The starting design was a 91-residue minibinder set against the beta subunit of a C-deglycosylation enzyme from Micrococcales. The target sequence may represent a single domain of that subunit.

Target sequence: MTLAALRDDALSSTADGFALRLSLPWIRSLPLASLEAVEVVVDGERVDRLRIALGDRLLDPAALRQEPTWWFLQDRVVLRGARMLSPGVHDVAVSFRLAIPYLQAGPDGPLTLPFRIERSLGLDAAATHPSVSRDVA

Starting binder sequence: HHLSAEELMRAMLRFLMKTSRFLRERPGGEPSDEELEEFRRGFELLREQDPEGEEVVSWEEFRAALRNPRRAKKVLARMATHMFDHVQRRQ

All structures were modeled, and the effects on binding are estimates that have not been tested by experiment.

The binder rested mainly on helices 1 and 5. In helix 1, M9 and L13 lay against the target loop bearing W26, I27 and R28, while L13, L16, M17, S20, L23 and R24 followed the target loop from Y102 to A105. In helix 5, R70 formed a salt bridge with target D108, and K73, L76, A80 and F84 covered a largely nonpolar stretch that included target L111, L113 and F115. Binder E6 and Q91 met the target's N-terminus. Each step changed the binder and was compared with the baseline, the best design up to that point.

The first step, R24K, made no appreciable difference to predicted complex formation. The arginine in helix 1 had rested against target Q104, whereas the lysine found no stable partner. That contact seemed to contribute little in the starting design, which remained the baseline.

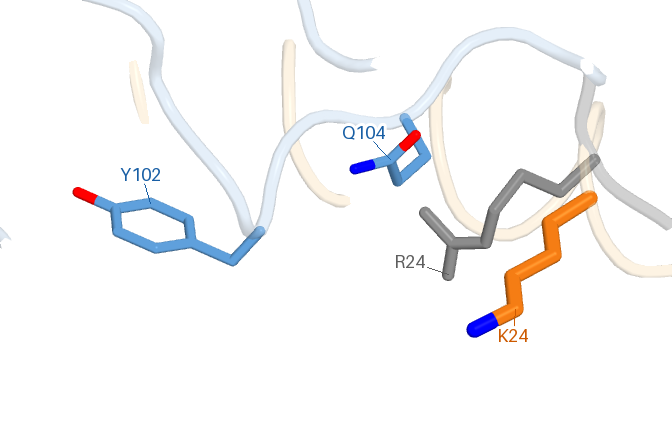
R24K beside target Y102 and Q104, with the old side chain in gray, the new one in orange and target residues in blue. Each close-up shows one of several predicted models, with close polar atoms joined by dashes; some don't hold up in repeat predictions, and the text doesn't count them.

With L13D, affinity for the target was predicted to rise. The leucine had made only packing contacts, with target I27, R28, Y102 and L103. The aspartate stayed against I27 and Y102, formed a salt bridge with R28 and accepted a hydrogen bond from Y102. A carboxylate probably suited this site because it satisfied polar groups that leucine could only cover. Binder R24 also gained a hydrogen bond to the backbone of target Q104, and L13D entered the baseline.

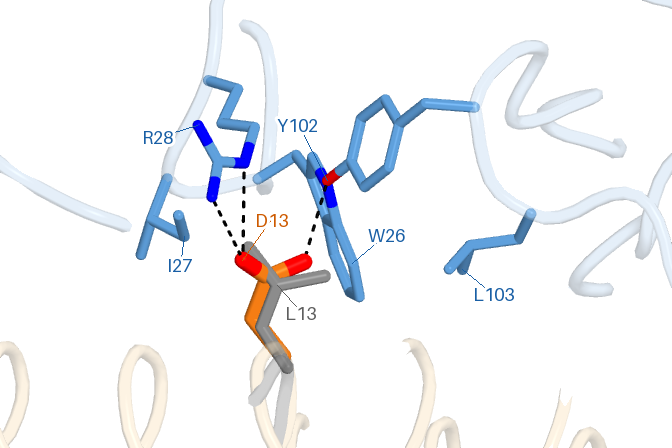
L13D with target W26, I27, R28, Y102 and L103.

S20M strongly favored complex formation in the model. The serine had touched target L103, while the longer methionine extended along L103, Q104 and A105. Its flexible, nonpolar chain plausibly filled space that serine had left open against this loop. A few contacts elsewhere were lost, including that of binder L23 with target A105, but the change was carried forward.

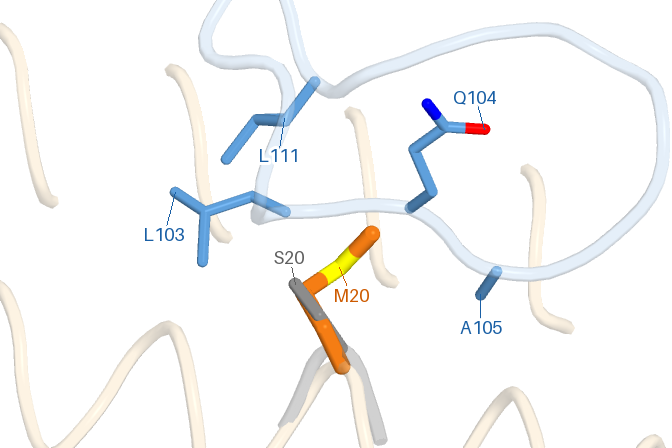
S20M with target L103, Q104, A105 and L111.

Once D13E was made, the predicted interaction stayed about as strong as in the baseline. Glutamate retained both the salt bridge to target R28 and the hydrogen bond to target Y102, suggesting that the acidic group mattered more than the length of its linker. The baseline kept D13.

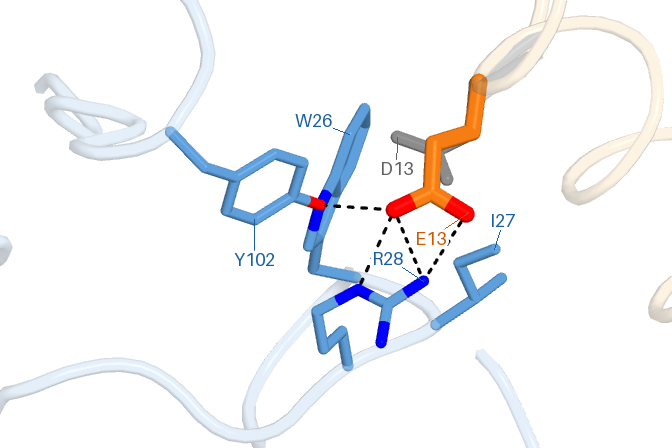
D13E with target W26, I27, R28 and Y102.

Introducing M20L sharply lowered the computed affinity. Leucine touched target L103, Q104 and A105, as methionine had, and reached L111 as well, so the contacts alone did not explain the loss. Its branched shape may have fitted the loop less comfortably than an unbranched chain. M20 was retained.

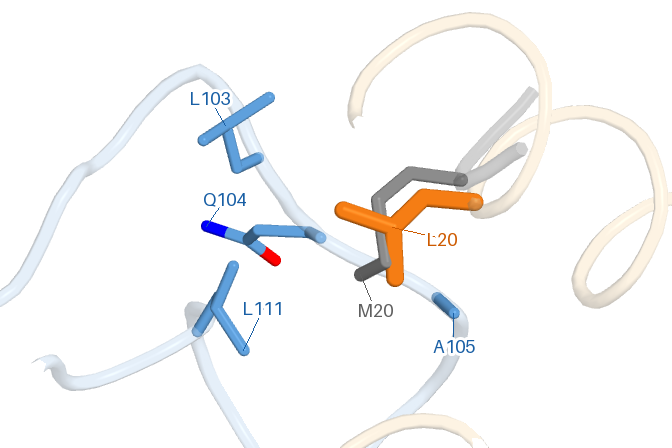
M20L with target L103, Q104, A105 and L111.

The M20N variant had a much lower predicted affinity than the baseline. Asparagine hydrogen-bonded to the backbone of target Q104 and A105, but no longer packed against A105. Polar bonds, which must compete with water, apparently could not replace the nonpolar fit of methionine. The change was discarded.

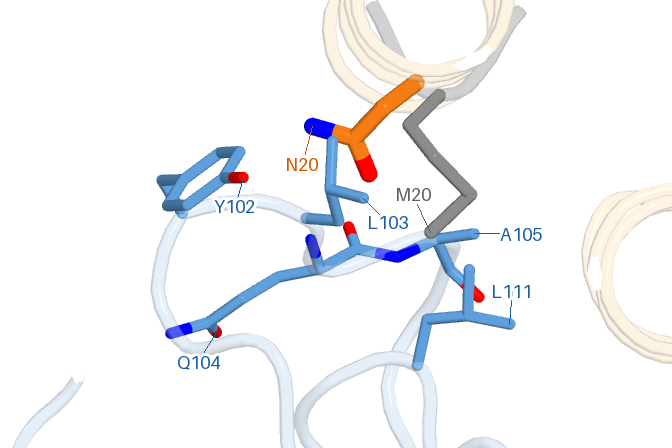
M20N with target Y102, L103, Q104, A105 and L111.

For R24Y, the modeled consequence was a large loss in complex formation. Tyrosine remained against target A105 but lacked the hydrogen bond that arginine now made to the backbone of target Q104. Since lysine had been tolerated in the starting design, the loss may have reflected a preference for a flexible, basic chain over a rigid ring, rather than that bond alone. R24 stayed.

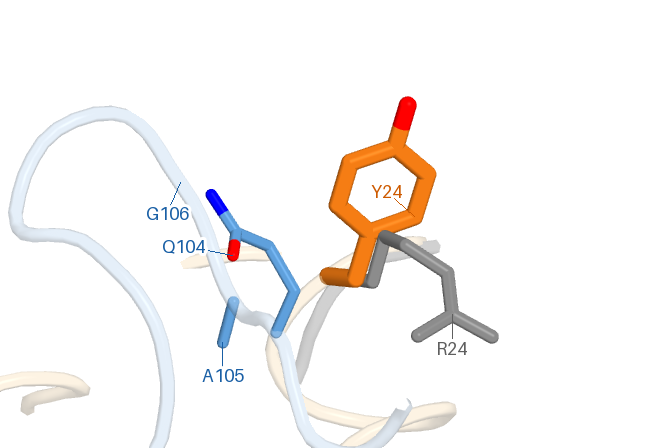
R24Y with target Q104, A105 and G106.

Were the binder to carry D13S, its affinity was expected to fall. The short, neutral serine touched only target I27, giving up the salt bridge to R28 and the hydrogen bond to Y102. Polarity without the charge and reach of a carboxylate seemed insufficient, and the baseline was unchanged.

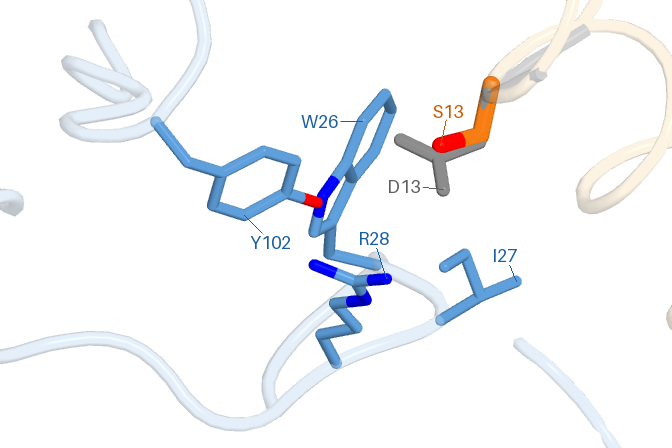
D13S with target W26, I27, R28 and Y102.

E6V and L16F, made together in helix 1, favored complex formation in the prediction. Position 6 only grazed the target with either side chain. At position 16, phenylalanine kept the contacts with target L103 and L111 but left target W26, which binder M12 now touched. The larger ring may have covered the leucines more fully, although this step alone could not divide the credit. Both changes entered the baseline.

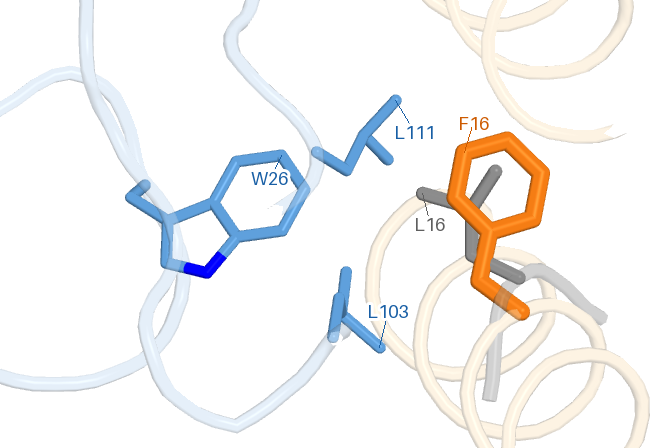
L16F with target W26, L103 and L111.

After A77D was made in helix 5, the modeled interaction was severely weakened. The alanine had lightly brushed target L111, T112 and L113. Aspartate only skimmed L111 and found no charged partner, and binder F16 lost its contact with that leucine. Placing a charge beside this nonpolar patch probably cost hydration and disturbed nearby packing. A77 was kept.

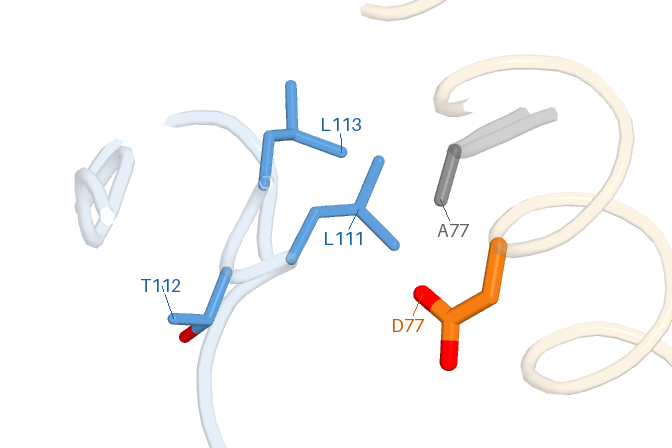
A77D with target L111, T112 and L113.

Introducing R70Q left the predicted affinity about where it was. The salt bridge from this helix 5 position to target D108 disappeared, and glutamine scarcely reached the aspartate. Binder K73 formed a salt bridge with D108 instead, which may have compensated. The baseline retained R70.

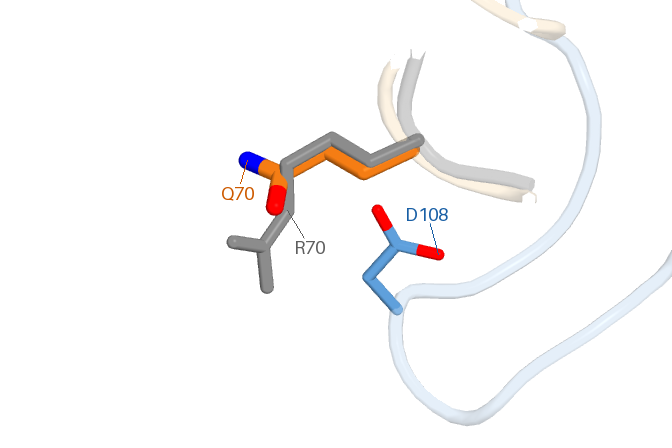
R70Q with target D108.

The V6E variant was similar to the baseline in computed affinity. Valine had been in marginal contact with target M1, L3 and I27, and glutamate was equally marginal near T2 and I27. Because this reversal left L16F in place, it pointed to the phenylalanine as the source of the earlier joint gain. V6 remained in the baseline.

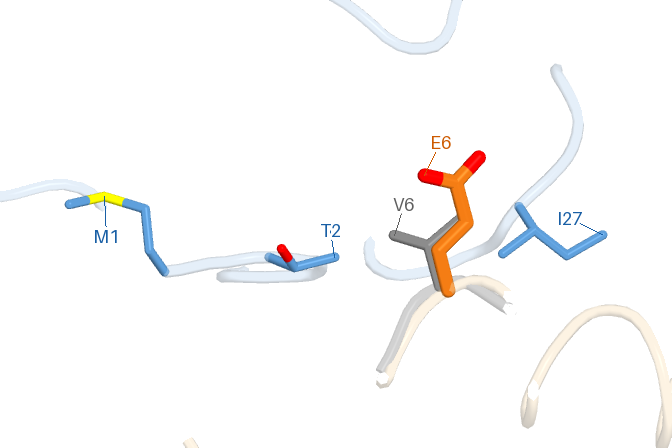
V6E with target M1, T2 and I27.

Q88M, in helix 5, had no clear consequence for predicted complex formation. Glutamine had hydrogen-bonded to the backbone of target L3, whereas methionine packed against that residue. Binder Q91 took up a hydrogen bond to the L3 backbone, perhaps offsetting the one removed. The change was not adopted.

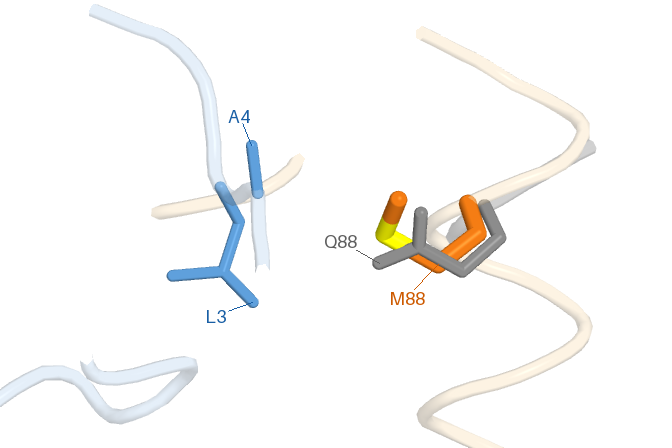
Q88M with target L3 and A4.

With V6M, affinity was expected to hold steady. Methionine settled against target L3 and I27, which valine had only grazed. The added contact brought no evident benefit, consistent with a tolerant position at the edge of the interface, and the baseline stood.

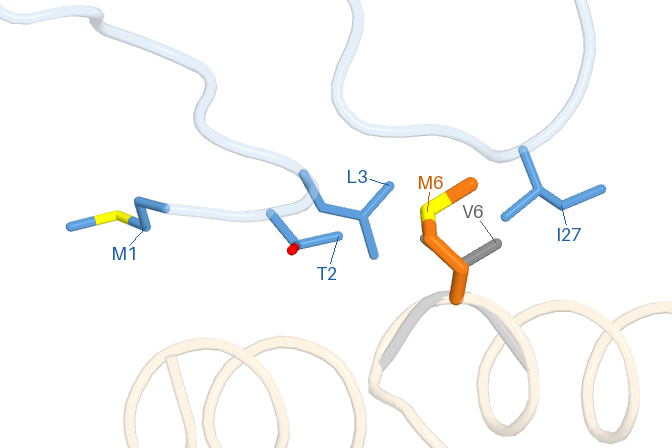
V6M with target M1, T2, L3 and I27.

D13L disfavored complex formation in the model. The restored leucine again lay against target I27, R28, Y102 and L103, but could form neither the salt bridge nor the hydrogen bond. The advantage of an acid therefore appeared to persist with F16 and M20 present, and D13 was retained.

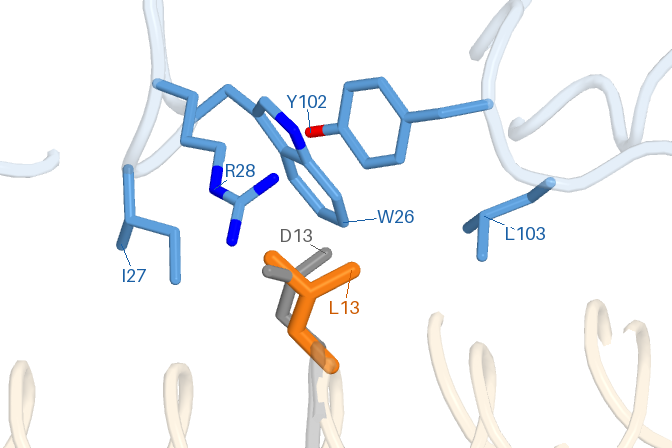
D13L with target W26, I27, R28, Y102 and L103.

Once F16M and R24F were made together, the predicted interaction was badly undermined. The binder shifted on the target: position 16 left target L103 and L111 for W70, and position 24 left target Q104 and A105 for V132. The aromatic residue at 24 recalled the result with tyrosine, but neither change could be blamed individually. Both were discarded.

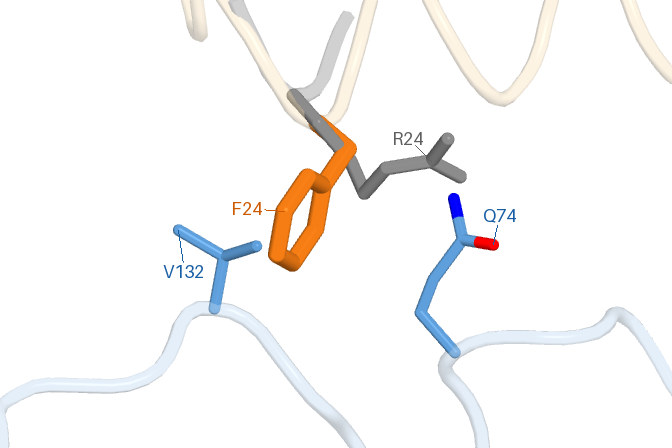
R24F with target Q74 and V132, with the old binder superimposed on the new pose.

Introducing F16V and F84V together greatly reduced the computed affinity. V16 kept target L103 but lost L111, while V84, in helix 5, still touched target W26 and F115. Replacing both rings with small side chains probably left the nonpolar surfaces less well covered, though the share of each change was unresolved. The baseline kept both phenylalanines.

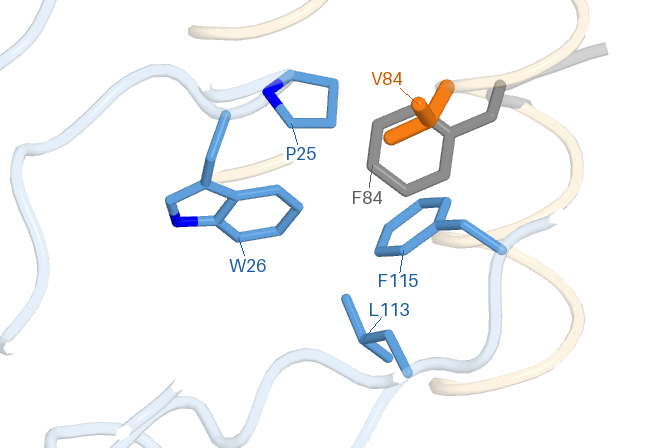
F84V with target P25, W26, L113 and F115.

The M20S variant fell far below the baseline in predicted affinity. Serine touched target L103 and hydrogen-bonded to the backbone of Q104, but gave up methionine's packing against Q104. Binder R24 also lost its hydrogen bond to that backbone and its contact with target A105. Methionine thus seemed to support its neighbor as well as fill space, and it was retained.

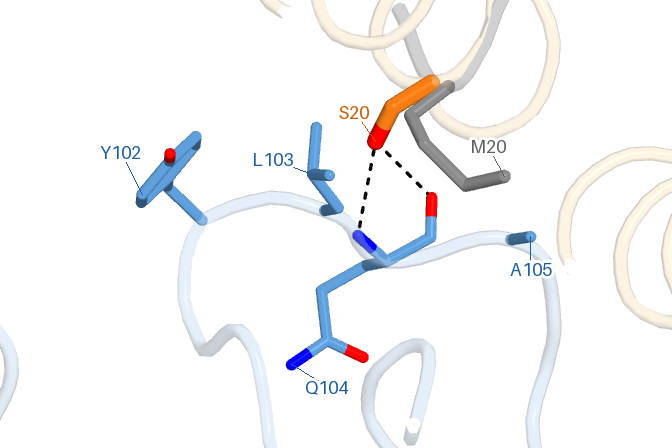
M20S with target Y102, L103, Q104 and A105.

The best design overall carried E6V, L13D, L16F and S20M. It was predicted to bind far better than the starting design, and its interface was modeled with confidence.

Final binder sequence: HHLSAVELMRAMDRFFMKTMRFLRERPGGEPSDEELEEFRRGFELLREQDPEGEEVVSWEEFRAALRNPRRAKKVLARMATHMFDHVQRRQ

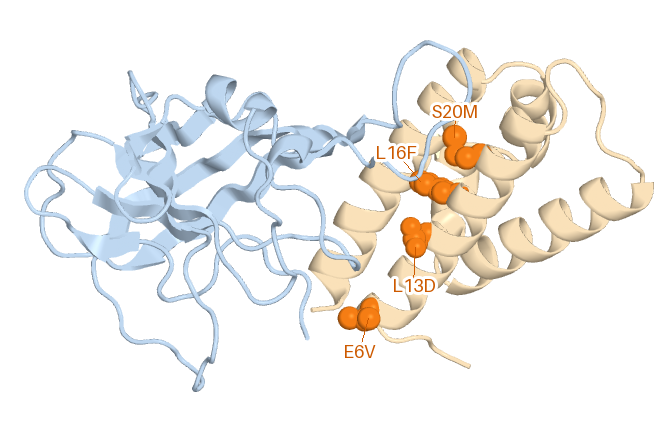
The final complex, with the target in pale blue, the binder in pale orange and side chains that differ from the start as orange spheres.

The predictions favored a binder that laid well-fitted nonpolar side chains from helix 1 along the target's Y102 to L111 loop, with an acid alongside. Binder position 20 called for methionine against target L103 and Q104, as leucine, asparagine and serine all fared far worse. Position 16 favored phenylalanine over target L103 and L111. Position 13 called for aspartate or glutamate to engage target R28 and Y102, rather than leucine or serine. Position 24 suited arginine beside target Q104 and A105, with lysine tolerated in the starting design.

In helix 5, the predictions supported keeping the small, nonpolar A77 near target L111 and L113, and F84 against target W26 and F115, although F84 was never changed alone. Binder positions 6, 70 and 88 accepted the alternatives tried with little effect. The changes to avoid, according to the models, were an acid at 77, tyrosine at 24, loss of the acid at 13, replacement of M20 and the joint loss of the rings at 16 and 84.